Interviewer: The target is a GIY-YIG catalytic domain-containing protein from Frankiaceae, possibly just one domain of it, and the binder is an antibody Fv.

Target sequence: MADPEGAETLTEEVCRVLRAAPVPAASLVGPQALSVPGGPGLYAWWATPGVLPGVPAAAHPSMSLGLLYVGIAGTSLRQRIVRQHLAANTGSSTFRFTLASHLLAEGGLTPFRKGGKVLLPPAQLAWLRHWQVSYLHVSWVARPDPAEVEAAVIAAMEPPLNGDDNANHPYRQRLRELRAAFRLRADGGGAIGTTP

Starting design: VH: EVQLVQSGAEVKKPGSSVKVSCKASGGNFSDYEYSWVRQAPGQGLEWMGGYFPKGDIINYAQKFQGRVTITADESTSTAYMELSSLRSEDTAVYYCARFAYDDDDSEDYDDLIKDYWGQGTLVTVSS VL: DIQMTQSPSSLSASVGDRVTITCRASQSGPYVYNWYQQKPGKAPKLLIYDASNLQSGVPSRFSGSGSGTDFTLTISSLQPEDFATYYCQQMGPNFWTFGQGTKLEIK

Predicted starting complex, target first:
């Protein structure tokens, strides 16, 4: 039901804040990572145009960026954004798994399966982090209990890389195909790589 | 404490092969990436290839494709590099190196890579 | 194919001098660029990773900068133990390329 008084809803407020000031991921390396709050909230990842061809990223209203992904941090935005989504292996970050799935050919990536997880070797994690730092922006909104608004924000913003959380998105089938191909590559084993 | 100990110096004839070993201690052998880098006398560093045992992933520099074979024996924590069809210009010191990426619970975002190098193995190719 | 070109190939300097070594990649991309120090008879050692991040234990007189295709290593006040050969390196996901090296000698 719409707000009968015409005031901005919580969902609208969160979406507005997530769009207000995305910062380059490069600005979150080193001591400037402390500028990300240590408490809970929501975040969004944005890409410069052309770096993920075929992804239908909704245009930012005033910056040359396209929306990729919306997520929450139940405990720490800083831990989620800076550690998990910029450093963790693909088994611990759905966002990095999804990026790697799209970048399989560009990066010459060779995922492998270990202990039920699909992972990248260390040099490829470093490559992926540098790709993110080079081409991505991030925005956030600090607030308690971000899970309460997550589904509504994802439905409103329609980020193409939020698989199951955005079930009606037209990109969902392609996203599933790319993720499946990434897993299949891992199950095909240790193909011999080539030099660039 | 991490150590990479390489096999001793070798003198080889042209046309033969050499296999250099690199025994690693410290940590779980299969968790790290191992690279082979050579340096001819008075020359720069030249990457030959790399191996990631956990994923069984091998990459070779194009210059050495077809002549170099990188393997490992996890039971002895030892990486190997074999170079075939040796020529005099293959005279060099051959290094193994281990690279560790700190991707778990560290709060120090400046310290993402830790490198460890073997002592080097001189291979001399002469008639 | 990435090629890494260092400048200069050799350099003479005095203790206390400010020294700058440059490295150019043949093409741009989202790659990690590192700097190594190597003393005679020793293995190389990582000095700076990802353009500007000093390894633990590296003196603060060393700094790195750059982006795109152009990268710089600076020693702000040269010390006797800094006379060595320096290498830049492009670290790709499946391939590394070293620059040809810069030999730093006592003037």

How does it sit?

Designer: Every structure and binding effect here is a model's prediction, with nothing measured. H: and L: mark the antibody's heavy and light chains, numbered sequentially, and unprefixed residues are the target's.

The antibody straddles the helix from Pro122 to Trp131. CDR-H2 covers Phe112, Lys114 and Pro121, CDR-H3 reaches across to Arg83, and the light chain gathers around Gln124, Trp127 and His130.

Interviewer: The first mutant combines H:Glu33 to Phe with H:Tyr109 to Trp. What do the originals touch?

Designer: H:Glu33, in CDR-H1, lies against Ala123 and hydrogen-bonds to its backbone. H:Tyr109, in CDR-H3, grazes Gly30, Ala33 and Val82. The pair underperforms badly in silico, with no reliable placement on the target. Phenylalanine cannot make the glutamate's bond, but either substitution could be responsible.

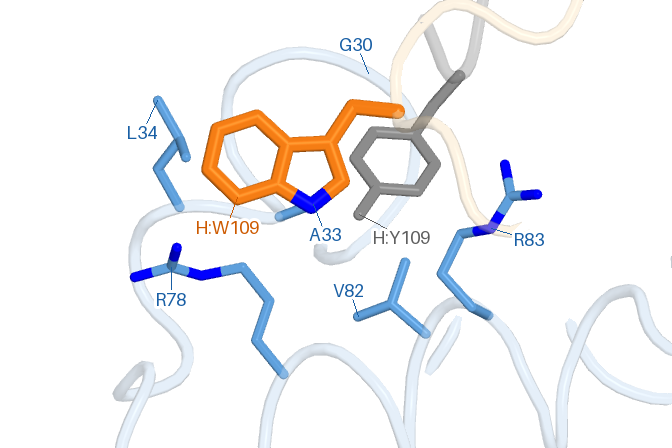
H:Tyr109 to Trp, overlaid on the earlier pose near Gly30, Ala33 and Val82, with the old side chain gray, the new one orange and target residues blue. These views use one predicted model apiece and draw its polar contacts as dashes; the text goes by what most predictions agree on, which may be fewer bonds.

Interviewer: What about H:Asp105 to Tyr?

Designer: This CDR-H3 aspartate only brushes Arg83. The mutant comes out ahead in the prediction and becomes the running best. The tyrosine rests against Arg83 and bonds to it through its backbone, though L:Pro30 loses contact with His130. The ring probably offers the long arginine side chain a broader surface.

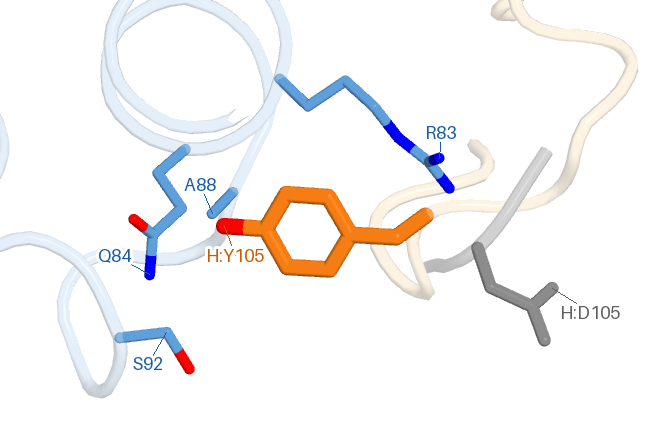
H:Asp105 to Tyr, with Arg83, Gln84 and Ala88.

Interviewer: And H:Leu112 to Gly?

Designer: That CDR-H3 leucine leans on Arg129. Glycine falls far behind in the prediction, and the model cannot settle on a pose. Removing the side chain likely sacrifices nonpolar contact and loosens the loop.

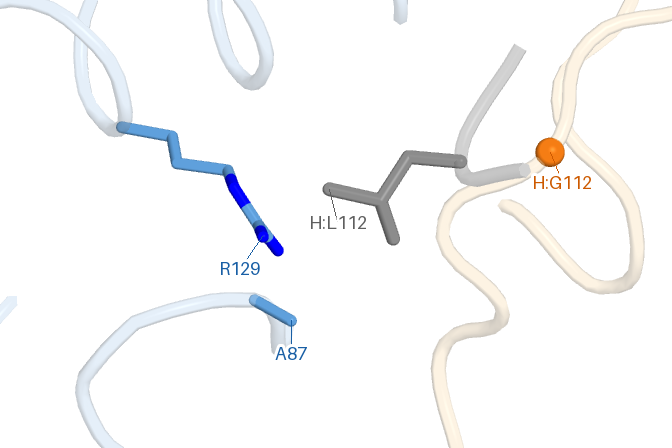
H:Leu112 to Gly, with Ala87 and Arg129.

Interviewer: How does H:Ser106 to Arg fare?

Designer: The serine, also in CDR-H3, is at the fringe of Arg83. The mutant underperforms in silico. The new arginine lies against Arg83, but H:Tyr105 loses its backbone bond there. Bringing positive charges together may cost more than the contact returns.

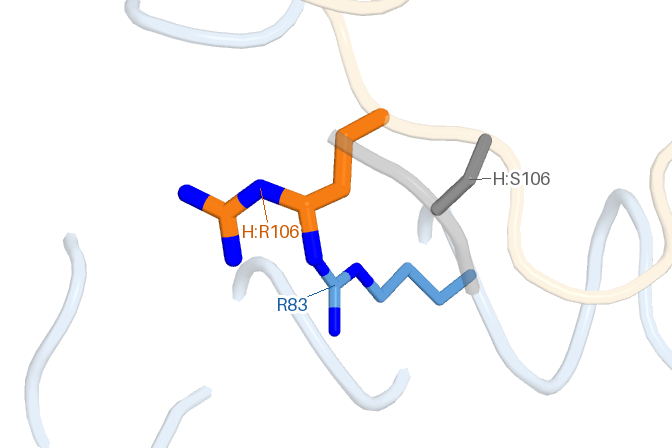
H:Ser106 to Arg beside Arg83, with the old binder overlaid on the new pose.

Interviewer: What happens with H:Tyr105 to Ser?

Designer: The tyrosine has its side-chain contact and backbone bond with Arg83. Serine comes out well behind in the prediction and keeps no lasting contact with the target. It has the same backbone groups, so the ring may be what positions them in this version of the loop.

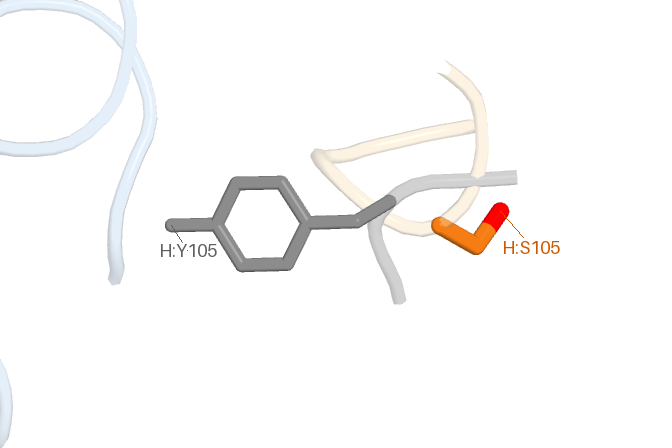
H:Tyr105 to Ser, with the old binder overlaid on the new pose and no target residue near enough to draw.

Interviewer: In CDR-H2, what about H:Ile57 to Asp?

Designer: The isoleucine sits against Pro121. Aspartate underperforms by a wide margin in silico, leaving the binding pose uncertain. A carboxylate beside that nonpolar ring would presumably shed water without finding a compensating partner.

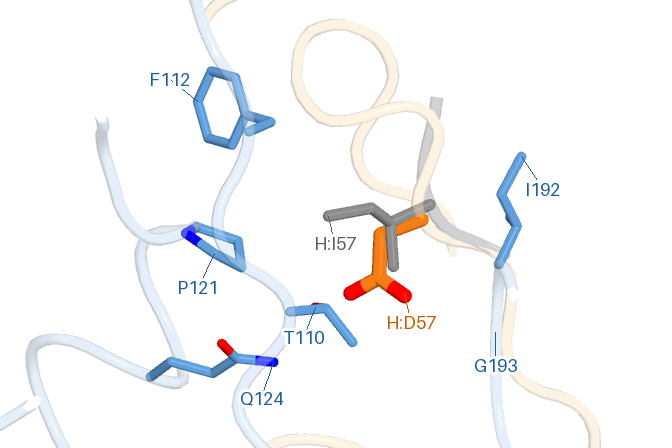
H:Ile57 to Asp, overlaid on the earlier pose near Thr110, Phe112 and Pro121.

Interviewer: And H:Glu33 to Ile, by itself?

Designer: In the running best, the glutamate touches Pro122 and Ala123 and bonds to the Ala123 backbone. Isoleucine lands far behind in the prediction, without a dependable pose. Backbone NH groups at the start of a helix often need an outside acceptor, which glutamate can supply and neither isoleucine nor phenylalanine can.

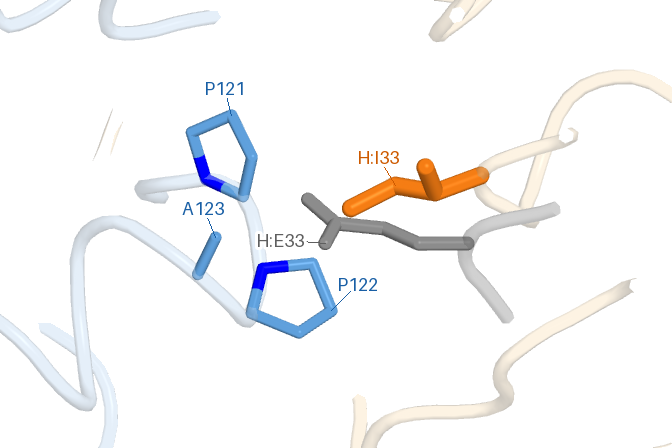
H:Glu33 to Ile, with Pro121, Pro122 and Ala123.

Interviewer: How about H:Glu107 to Ala together with L:Val32 to Ile?

Designer: The CDR-H3 glutamate skims Arg83, and the CDR-L1 valine contacts His130. This mutant outperforms the running best in silico, and both substitutions carry forward. H:Ala107 meets Gly30, while L:Ile32 spans Ala126 and His130. H:Tyr105 loses its backbone bond to Arg83, but H:Tyr101 now lies against Ala87 and hydrogen-bonds to that residue's backbone and to Arg96. Fuller packing and a reseated CDR-H3 may both help, and the credit cannot be divided.

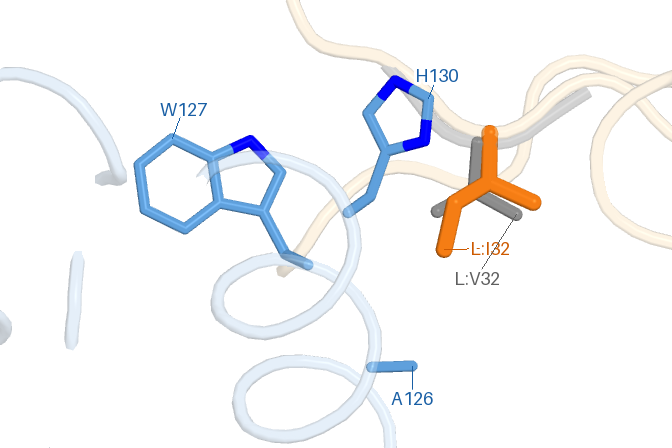
L:Val32 to Ile, with Ala126, Trp127 and His130.

Interviewer: What does H:Tyr101 to Val do?

Designer: Besides those links to Ala87 and Arg96, this CDR-H3 tyrosine touches Pro122, Leu125 and Ala126. Valine underperforms heavily in silico. It retains only Pro122 and Ala126, and L:Asn94 loses its bond to Gln124. The site seems to need both the ring's reach and its hydroxyl.

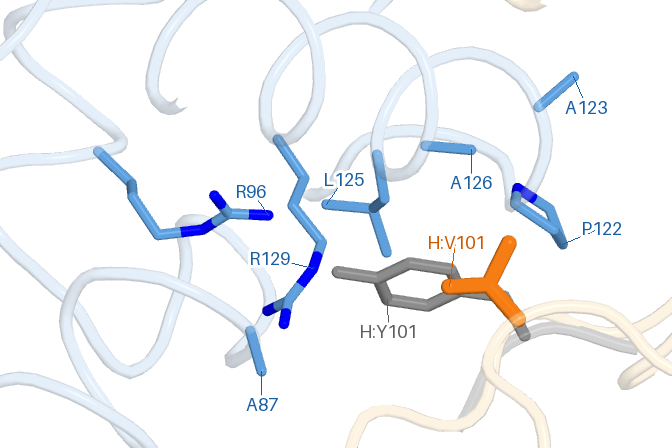
H:Tyr101 to Val, with Ala87, Arg96, Pro122, Leu125 and Ala126.

Interviewer: And H:Ala107 to Lys with L:Pro30 to Trp?

Designer: The alanine touches Gly30. The CDR-L1 proline nestles against Trp127, Trp131 and Tyr135, with a backbone bond to Trp127. The pair comes out far behind in the prediction. The tryptophan keeps those contacts and adds Glu106, but the lysine brings its positive charge near Arg83. H:Tyr101 also loses its Arg96 bond and its packing with Ala87 and Leu125. Repulsion is a plausible cause, though the tryptophan's bulk could contribute.

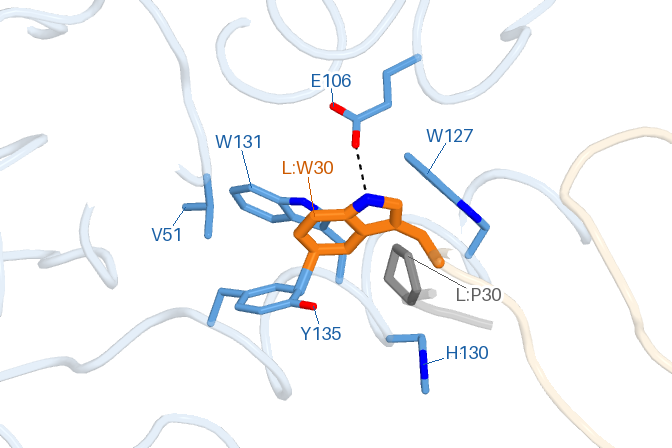
L:Pro30 to Trp, with Glu106, Trp127, Trp131 and Tyr135.

Interviewer: In CDR-L3, what about L:Trp96 to Arg?

Designer: That tryptophan has no consistent contact with the target. Arginine outperforms it in silico, giving a new running best. It only grazes Ala123, so the contacts do not explain the gain.

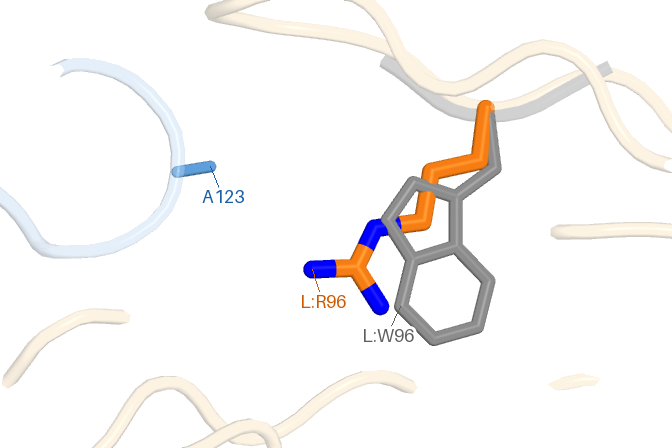
L:Trp96 to Arg, with Ala123.

Interviewer: How does H:Tyr105 to Asp go with L:Pro30 to Val?

Designer: By now the tyrosine merely brushes Arg83, Ala87 and Arg129. The proline touches Trp127 and Trp131 and retains its backbone bond. The prediction is about level, so the running best stays. The aspartate's backbone bonds to Gln79, while the valine keeps the Trp127 bond and contacts Trp131 and Tyr135. H:Asp103 leaves Ala88, and H:Asp104 loses its salt bridge to Arg83. Gains and losses may cancel, or the tyrosine may matter less in the reseated loop.

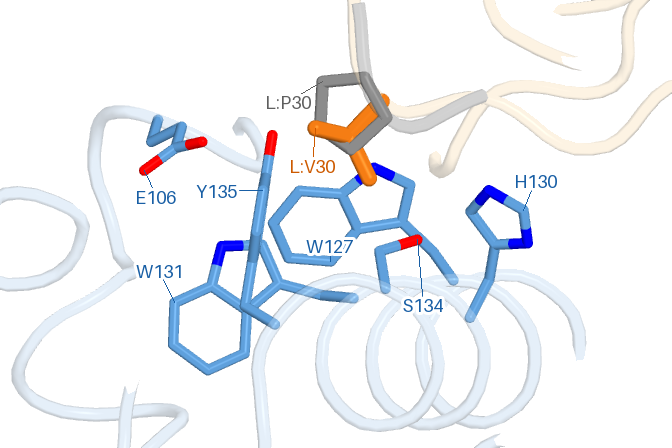
L:Pro30 to Val, with Trp127, Trp131 and Tyr135.

Interviewer: And H:Phe52 to Met plus H:Asp56 to Tyr?

Designer: Both are in CDR-H2, where the phenylalanine covers Phe112, Pro121 and Pro122 and the aspartate has no regular target partner. The mutant comes out behind in the prediction. Methionine keeps the same neighbours and tyrosine reaches Pro196. H:Asp31 gains a salt bridge to Lys114 and H:Ser106 meets Arg83, but H:Glu33 loses its packing with Ala123. A flat ring may suit this patch better than a flexible chain, although neither substitution is isolated.

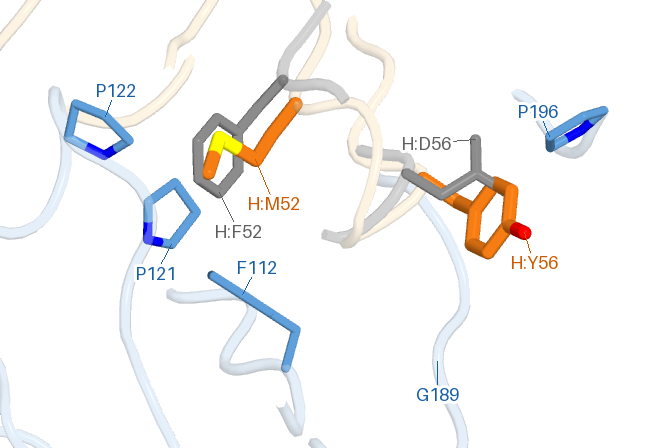
H:Phe52 to Met and H:Asp56 to Tyr, with Phe112, Pro121, Pro122 and Pro196.

Interviewer: What of H:Ala107 to Ser with L:Tyr31 to Leu?

Designer: The alanine now lightly touches Gly30, Ala33 and Val82, and the CDR-L1 tyrosine bonds to His130 through its backbone. The pair roughly ties in silico and is not carried forward. Serine makes no persistent contact, while leucine preserves the bond, which probably needs no particular side chain. H:Tyr105 settles against Arg83 and Ala87, but the H:Asp104 salt bridge goes, as does L:Pro30's packing with Trp127.

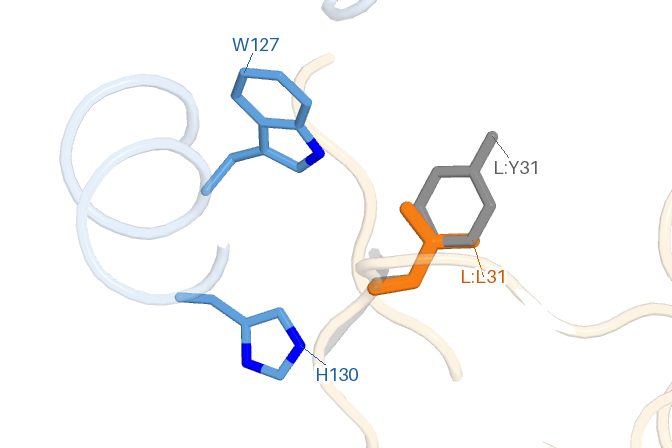
L:Tyr31 to Leu, with Trp127 and His130.

Interviewer: And L:Arg96 to Ile?

Designer: The arginine has just its glancing contact with Ala123. Isoleucine comes out about even in the prediction, so arginine stays. The new residue has no stable target contact, and the pose shifts. H:Tyr101 gains Ala123 but loses its Ala87 bond, H:Phe99 leaves Pro122 and Ala123, and H:Tyr109 bonds to Asn89 and the Leu120 backbone. Since such different residues do equally well, the earlier gain may come from removing the bulky tryptophan.

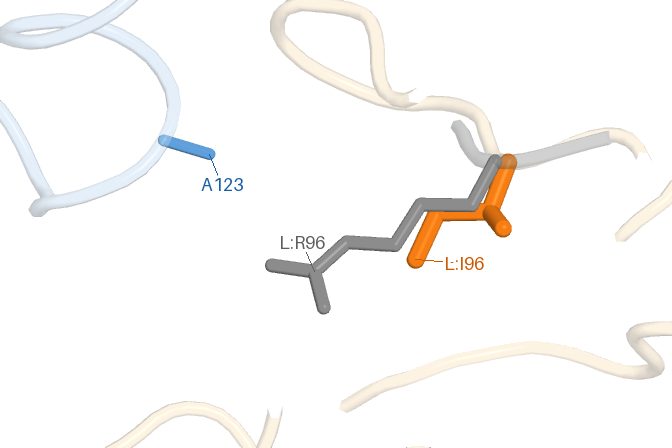
L:Arg96 to Ile, with Ala123.

Interviewer: Which design is best overall?

Designer: The one carrying H:Asp105 to Tyr, H:Glu107 to Ala, L:Val32 to Ile and L:Trp96 to Arg. It far outperforms the start in silico, with a confidently modelled interface.

Final design: VH: EVQLVQSGAEVKKPGSSVKVSCKASGGNFSDYEYSWVRQAPGQGLEWMGGYFPKGDIINYAQKFQGRVTITADESTSTAYMELSSLRSEDTAVYYCARFAYDDDYSADYDDLIKDYWGQGTLVTVSS VL: DIQMTQSPSSLSASVGDRVTITCRASQSGPYIYNWYQQKPGKAPKLLIYDASNLQSGVPSRFSGSGSGTDFTLTISSLQPEDFATYYCQQMGPNFRTFGQGTKLEIK

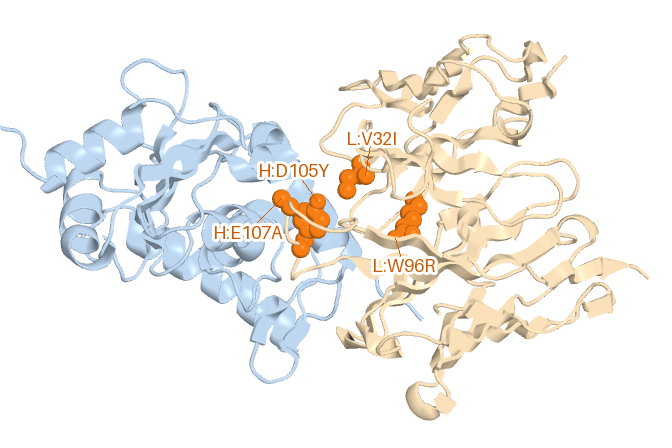
The final complex, with the target pale blue, the binder pale orange and the side chains that differ from the start as orange spheres.

Interviewer: So what does this target want from a binder?

Designer: The predictions favor a mixed polar and nonpolar grip on the Pro122 to Trp131 helix. H:Glu33 supplies an acceptor for the Ala123 backbone, and H:Tyr101 bridges from the helix to Ala87 and Arg96. Nonpolar side chains suit H:Ile57 at Pro121 and H:Leu112 at Arg129, and a ring probably suits H:Phe52 at Phe112.

On the light chain, they favor compact nonpolar residues at L:30 and L:32, alongside CDR-L1's backbone bonds to Trp127 and His130. Arginine or isoleucine is preferable to tryptophan at L:96. Near Arg83, they lean toward a small neutral residue at H:107 and tyrosine at H:105, though that preference depends on context.

They count against positive charge near Arg83, a carboxylate beside Pro121, a nonpolar replacement for H:Glu33, and trimming H:Tyr101 or H:Leu112.